Substitutions in a minibinder against archaeal thioredoxin

The target is an archaeal thioredoxin: MNQQHGNKGEAKGEPIHLDVQAFKEVVKNSEQPVFIDFWAPWCAPCRMTAPIVEDLAEDFKGKVVVGKLNLEEDNNRSIAQKYQVSAIPTFLVFKNGKPVERIIGARNKEAFKETIQKHL

The starting binder, 73 residues long: PSEEEQIAMAILDMIDSPLKYVKELLRAGDLEEAKKFVKRFVPMALSSAKYLNPEERKEYLRKLEEIKRLVSQ

This is the structural model for those sequences.
């Protein structure tokens, strides 16, 4: 039962907080690129990047689905293992259900925008 | 830098975060949450040690052992 997340992966202008089921549905079903932030609350550089991820969701409203996977919740570490996320923060861009970009470590907003724009 | 170098840089960038978090949990009296965190974190952290050079790896592993000791009874 998924009471917290939409299953369609709409680009709403704010990040979607994902559990395993919602991640699978968003990546599988989105017709738009999906940008996923792999993070944890104890991770200081992850917290420093969070405002940038909020800005990206707003900037790409209607164009890119922005999601966040908190590795301390649900079985989200299984997703990190599947995609070989070996450090956090790590950011993946998915297109047509497949990863097309991997950004390892914190970056400034322009670096994220440049990477995402390749796939619009 | 190579993907492996980027991973190492990211690990080093956050290397003290888990220790600080465990100490904050213990200060708040949340021993059970600290134990759960360590149980979840340490296996992932050990698998990531391979990206660090020997000197960095030694210090990283020392910090992991400190974290484990903080929650031991």
């Amino acid at each position: 039962m998924n009471q917290q997340h939409g299953n369609k992966g709409e680009a709403k202008g704010e990040p979607i907080h994902l559990d395993v089921q919602a991640f699978k549905e968003v990546v599988k079903n989105s017709e738009q690129p999906v940008f996923i932030d792999f993070w944890a609350p104890w991770c200081a550089p992850c917290r420093m990047t969070a405002p940038i991820v909020e800005d990206l969701a707003e900037d790409f409203k209607g164009k890119v689905v922005v999601g966040k996977l908190n590795l301390e919740e649900d079985n989200n570490r299984s997703i990190a293992q599947k995609y070989q996320v070996s450090a956090i923060p790590t950011f993946l861009v998915f297109k047509n259900g497949k990863p097309v970009e991997r950004i390892i470590g914190a970056r400034n907003k322009e670096a994220f925008k440049e990477t995402i724009q390749k796939h619009l | 830098p190579s993907e492996e170098e980027q991973i190492a840089m990211a690990i080093l960038d956050m290397i003290d975060s888990p220790l600080k978090y465990v100490k904050e949990l213990l200060r708040a009296g949340d021993l059970e949450e600290a134990k759960k965190f360590v149980k979840r974190f340490v296996p992932m952290a050990l698998s990531s040690a391979k990206y660090l050079n020997p000197e960095e790896r030694k210090e990283y592993l020392r910090k992991l052992e400190e974290i484990k000791r903080l929650v031991s009874q």

All structures and changes in binding described here are predictions, not measurements.

Round 1. Glu3Gly + Met44Phe + Tyr51Trp is disfavored by the calculation relative to the starting design, which remains the parent. Binder Phe44 rests on target Ser86 and Ala87, where methionine only grazed the surface. Trp51 keeps tyrosine's hydrogen bond to target Ser86 but not its packing, and Gly3 gives up contact with target Ile104. These losses may outweigh the new contacts.

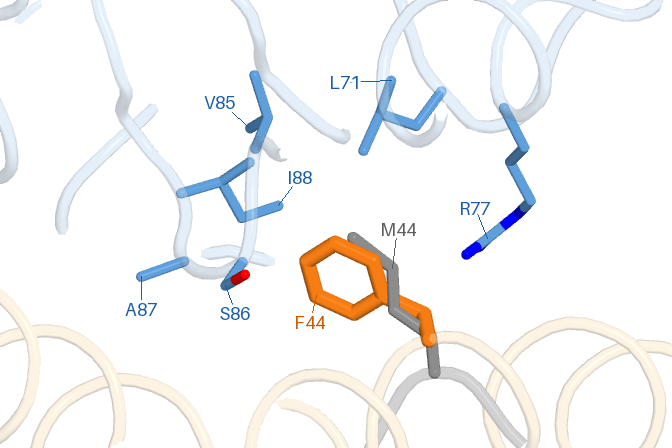
Met44Phe near target Leu71, Arg77 and Val85 to Ile88, with the old side chain gray, the new one orange and target residues blue. These views use one predicted model apiece and draw its polar contacts as dashes; some don't hold up in repeat predictions, and the text doesn't count them.

Round 2. Ile7Gln + Ala10Thr + Tyr21Leu comes out far behind in the prediction, with no reliable binding pose. In the parent's first helix, Ile7 lies against target Ser86 and Ile104, Ala10 skims the surface near target Ile88, and Tyr21 meets target Trp42. Polar groups at 7 and 10 may suit this largely nonpolar patch poorly, though no substitution is isolated.

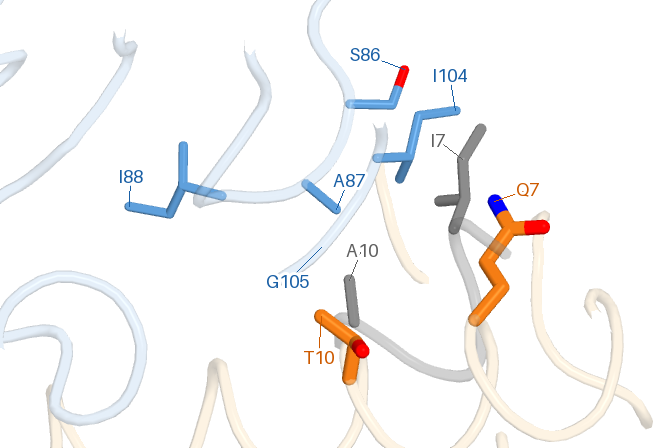
Ala10Thr and Ile7Gln laid onto the parent's pose, near target Ser86 to Ile88, Ile104 and Gly105.

Round 3. Met44Pro is strongly disfavored, and the binder cannot be placed with confidence. Methionine makes only faint contact with target Leu71, Arg77 and Val85, so the likelier cause is structural. Proline lacks a backbone amide hydrogen and probably disrupts the binder's second helix.

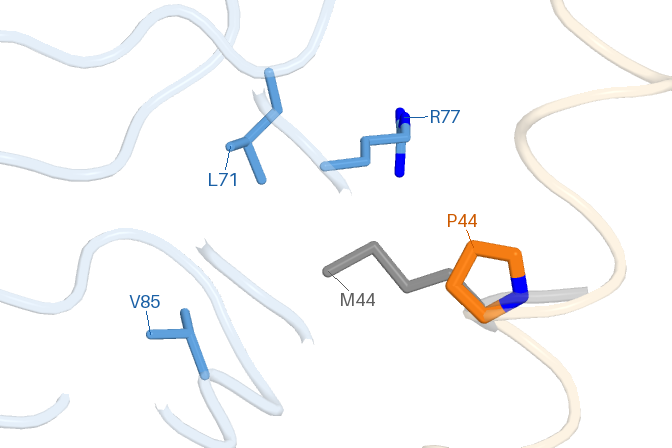
Met44Pro laid onto the parent's pose, beside target Leu71, Arg77 and Val85.

Round 4. Asp13Gly also falls far behind, again without a dependable pose. Binder Asp13 leans on target Pro45, but that contact disappeared in round 1 while a pose survived. Glycine's flexibility may therefore matter more, by loosening the first helix.

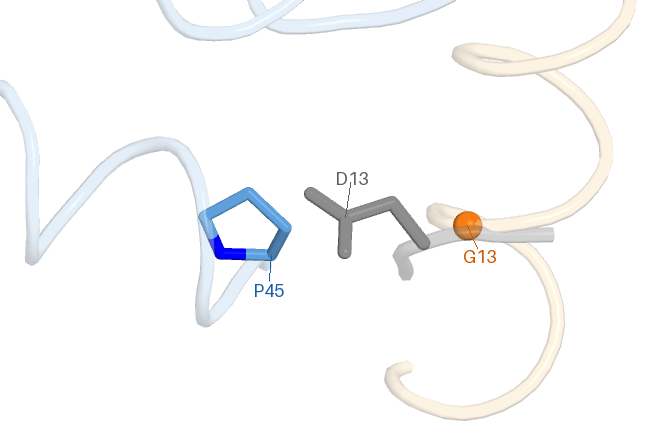
Asp13Gly beside target Pro45.

Round 5. The calculation disfavors Gln6Phe + Ile7Leu + Phe41Tyr. Binder Phe6 lies against target Arg107 but forfeits glutamine's hydrogen bond to it and the contact with target Ile104. Leu7 keeps target Ile104 and loses Ser86. Tyr41 still meets target Trp42, while binder Met14 trades that ring for target Ala87. The lost hydrogen bond and rearranged packing could both contribute.

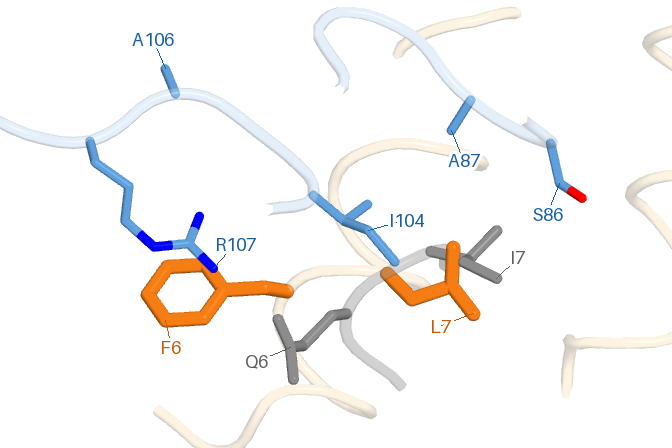
Gln6Phe and Ile7Leu near target Ser86, Ala87, Ile104, Ala106 and Arg107.

Round 6. Met44Phe alone comes out ahead in the prediction and becomes the parent. In place of methionine's marginal contacts, the ring packs against target Ser86 and Ala87, probably filling this loop surface better with a broad, rigid side chain. The setback in round 1 thus points to Glu3Gly, Tyr51Trp or their combination with Phe44.

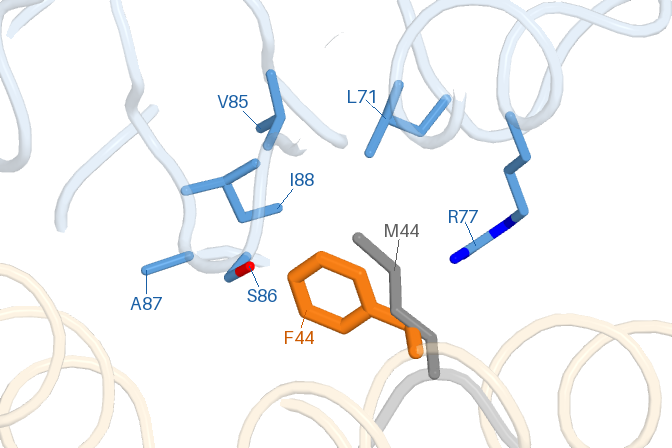
Met44Phe among target Leu71, Arg77 and Val85 to Ile88.

Round 7. Leu12Phe + Pro18Ala + Glu33Lys is favored, and all three are carried forward. Binder positions 12 and 33 make no lasting target contact before or after, and Ala18 meets target Trp42 as proline did. Elsewhere, binder Met14 gains target Ala87 and Ile88, Gln6 shifts its packing from target Ile104 to Arg107, and Glu3 and Ile7 shed contacts. Removing proline may let the first helix settle better, but it is not tested alone.

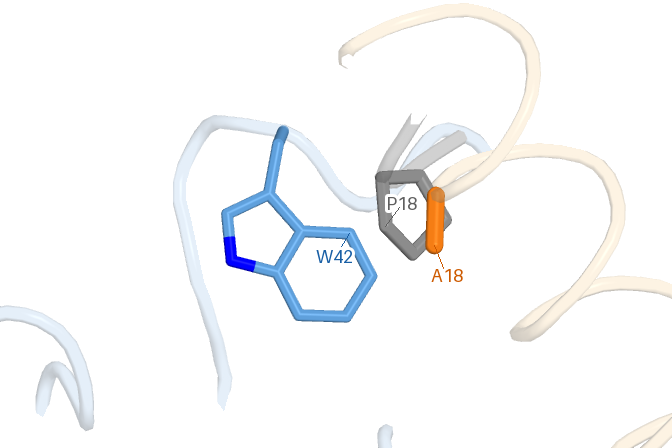
Pro18Ala beside target Trp42.

Round 8. Ser47Thr leaves the prediction essentially level, so the parent stays. Threonine turns a glancing contact with target Ser86 into a hydrogen bond, and binder Tyr51 gains packing on the same serine. However, binder Phe44 loses target Ile88, and the gains and loss may cancel.

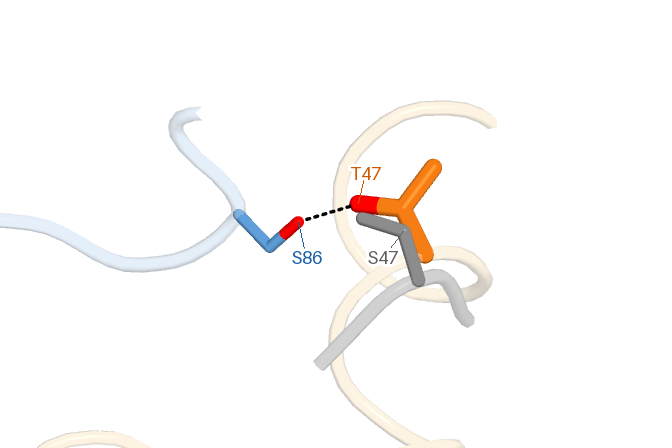
Ser47Thr beside target Ser86.

Round 9. Tyr21Glu + Arg40Pro + Phe41Leu comes out behind. The pose shifts, with binder Glu21 leaving target Trp42 for a salt bridge with target Arg47. Pro40 and Leu41 both touch target Trp42, but arginine's salt bridge to target Glu72 and hydrogen bond to the target Leu71 backbone are gone. Binder Met14 also loses target Ala87 and Ile88. The new charge pair apparently cannot offset these losses and a proline within the helix.

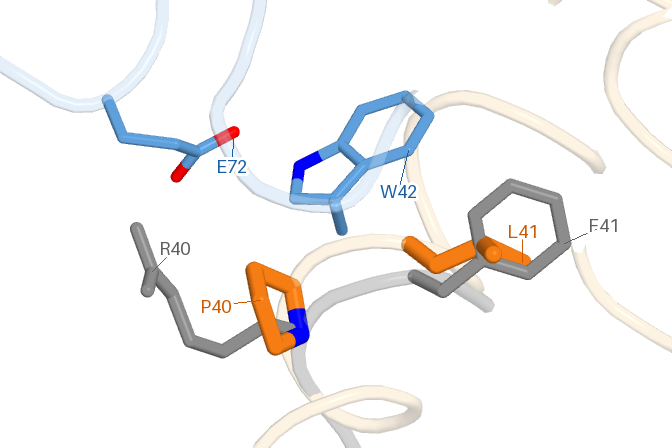
Arg40Pro and Phe41Leu near target Trp42 and Glu72, with the old binder laid onto the new pose.

Round 10. Ile7Leu + Ile11Leu + Ser17Lys is heavily disfavored by the calculation. The leucines add packing, Leu7 on target Ser86 and Leu11 on target Ala87. Binder Ser17 had nestled against target Trp42 and Cys43 and hydrogen-bonded to the target Ala44 backbone. Lysine loses these interactions and lies along target Ala44, Pro45 and Met48, while binder Met14 loses target Trp42 and Ile88. A long side chain may not fit the serine's niche.

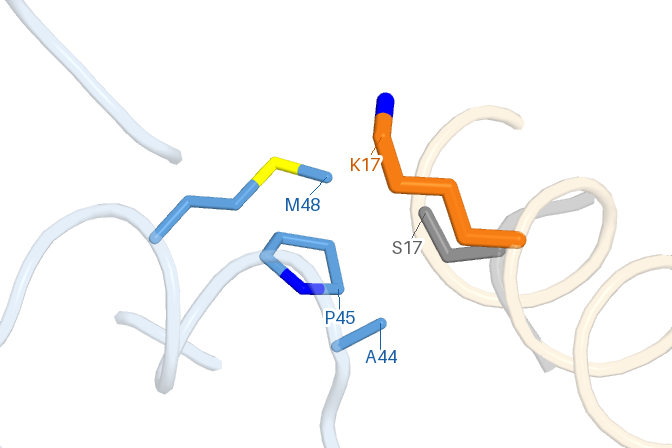
Ser17Lys near target Ala44, Pro45 and Met48, with the old binder laid onto the new pose.

Round 11. Asp13Ser + Met14Arg + Phe44Tyr ends far behind the parent and yields no trustworthy pose. Binder Asp13 only brushes target Pro45, but Met14 spans target Trp42, Ala87 and Ile88, and Phe44 covers target Leu71 and Ser86 to Ile88. A charge and a hydroxyl are plausibly costly to bury on these mostly nonpolar surfaces, though their effects cannot be separated.

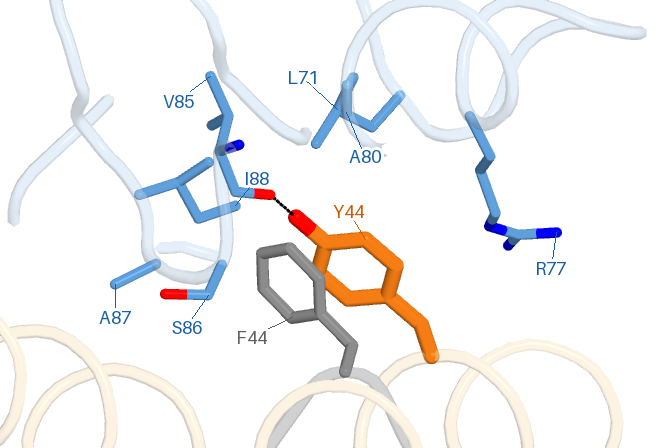
Phe44Tyr among target Leu71, Arg77, Ala80 and Val85 to Ile88.

Round 12. The calculation strongly disfavors Ala10Phe + Tyr21Arg + Arg40Lys. Binder Phe10 reaches target Gly105 and Ala106, and nearby Gln6 loses its hydrogen bond and packing with target Arg107, perhaps through crowding. Arg21 still touches target Trp42. Lys40 pairs with target Asp74 instead of Glu72 and drops the bond to the target Leu71 backbone, suggesting that positive charge alone does not replace arginine's branched hydrogen-bonding group.

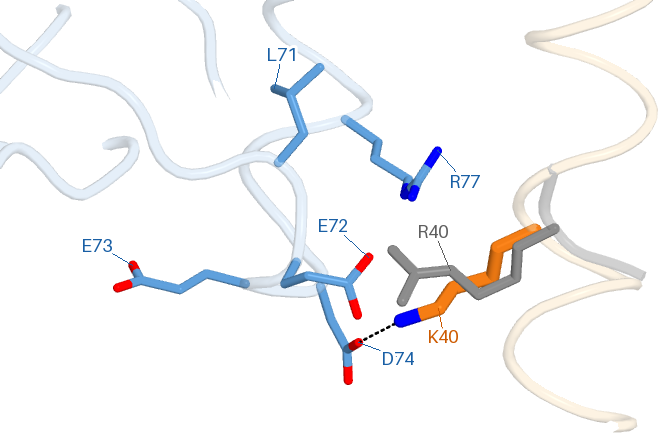
Arg40Lys near target Leu71 to Asp74 and Arg77.

Round 13. Phe44Thr comes out behind in the prediction. Of the ring's contacts with target Leu71, Ser86, Ala87 and Ile88, threonine retains only Ser86, and binder Arg40 loses its backbone hydrogen bond to target Arg77. Like round 6, this suggests that the site rewards a large nonpolar ring.

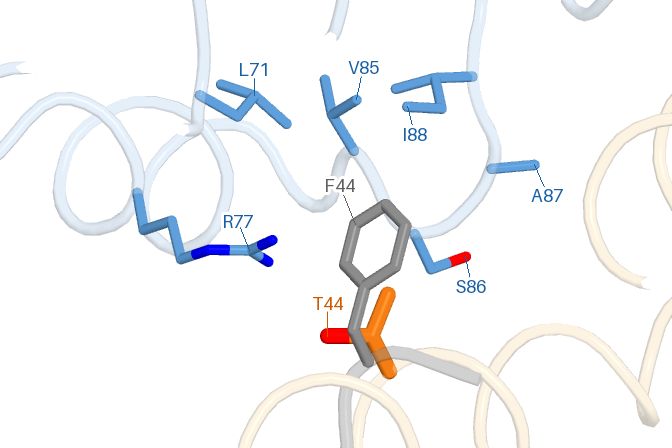
Phe44Thr among target Leu71, Arg77 and Val85 to Ile88.

Round 14. Ala10Gly + Arg40Asn + Phe41Gln is disfavored by a wide margin. Binder Gly10 retains only a faint contact with target Ile88. Short, neutral Asn40 loses the links to target Glu72 and Leu71 and hardly reaches target Arg77. Gln41 stays on target Trp42 and adds a hydrogen bond to target Arg77, which seems poor compensation for a lost salt bridge and aromatic ring.

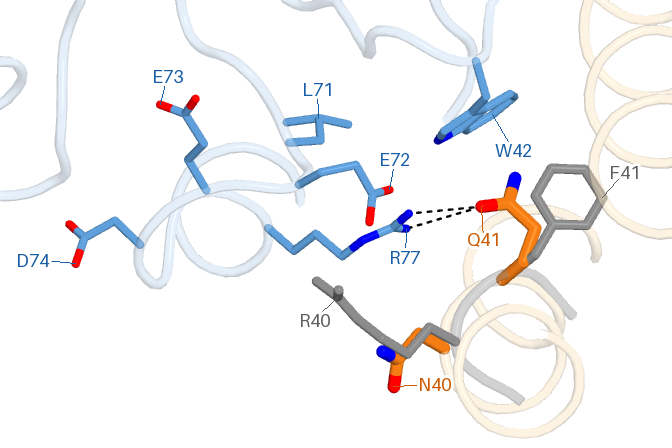
Arg40Asn and Phe41Gln near target Trp42, Leu71 to Asp74 and Arg77.

Round 15. With Gln6Asn + Tyr21Asn + Tyr51Phe, the binder falls well behind the parent. The shorter Asn6 no longer hydrogen-bonds to target Arg107, Asn21 offers target Trp42 less surface, and Phe51 sits on target Ser86 rather than Ile104. Binder Ile11 gains contacts, but Phe44 loses target Ser86 and Ile88, and Ser17 loses target Cys43. The cost may be spread across the interface.

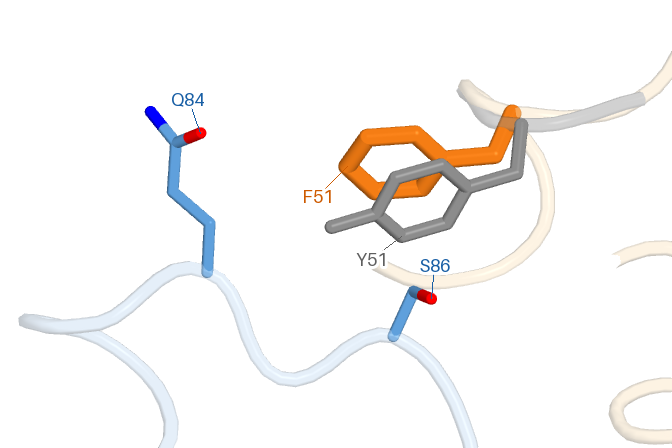
Tyr51Phe near target Gln84 and Ser86, with the old binder laid onto the new pose.

Round 16. Phe37Tyr is strongly disfavored by the calculation. Either ring lies against target Trp42, and the only contact lost is between that tryptophan and binder Ser17. The added hydroxyl may disturb the close fit there, but the contacts do not explain so large an effect.

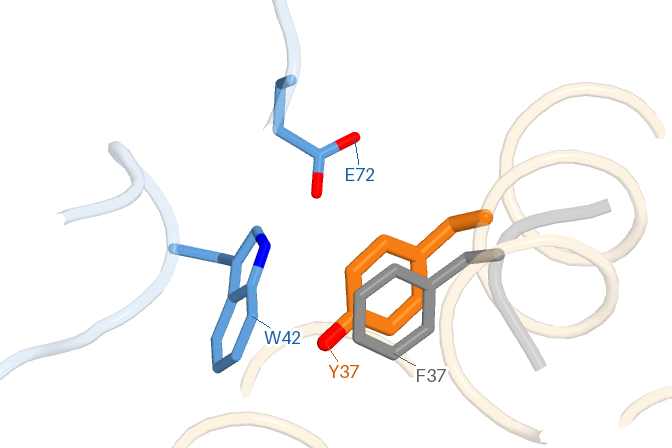
Phe37Tyr beside target Trp42 and Glu72.

Round 17. Leu19Arg + Lys50His + Tyr60Leu comes out ahead and is kept. None of the new side chains holds a steady target contact, and only Lys50 had even grazed the target, at Ser86. Binder Phe44 exchanges target Ile88 for Val85, Ser48 packs against target Ser86 instead of bonding to its backbone, and Arg40 loses its backbone bond to target Arg77. The gain may arise within the binder's fold, as the contacts give no clear reason.

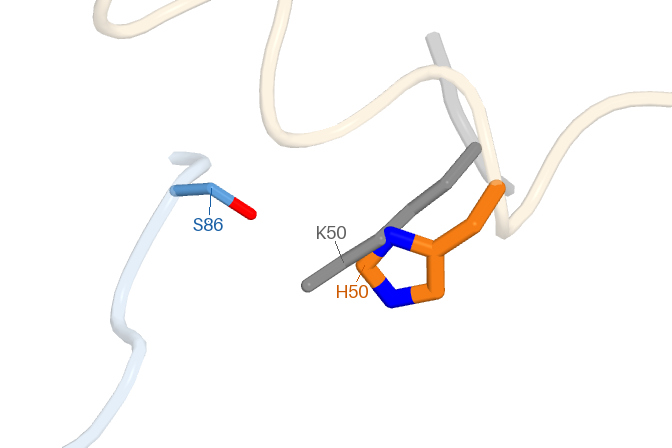
Lys50His beside target Ser86.

The best design combines the substitutions of rounds 6, 7 and 17. It comes out far ahead of the start in the prediction, with a confidently modelled interface.

Its sequence is: PSEEEQIAMAIFDMIDSARKYVKELLRAGDLEKAKKFVKRFVPFALSSAHYLNPEERKELLRKLEEIKRLVSQ

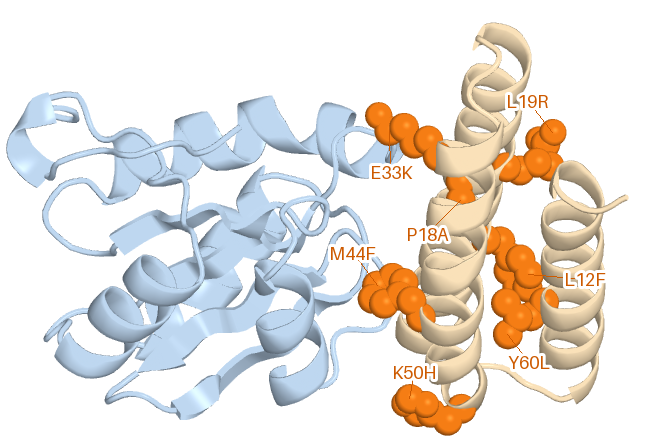
The whole final complex, with the target pale blue, the binder pale orange and side chains that differ from the start as orange spheres.

The predictions favor a binder that surrounds target Trp42 with mostly nonpolar side chains, here Met14, Ala18, Tyr21, Phe37 and Phe41, and covers target Leu71 and Val85 to Ala87 with phenylalanine at 44. Single substitutions support phenylalanine over methionine, threonine or proline at 44, and over tyrosine at 37.

Evidence for the other positions comes from combined substitutions. It favors a small hydrogen-bonding serine at 17 for the target Ala44 backbone, arginine at 40 for target Glu72 despite the like charge of target Arg77, and glutamine at 6 beside target Arg107. Binder Ile7, Ala10 and Tyr51 cover target Ile104, and both enlarging and shrinking Ala10 accompany poor results.

The calculations argue against introducing proline or glycine into the contacting helices, placing polar groups on the nonpolar patches, and gaining a hydrogen bond or salt bridge at the expense of existing packing.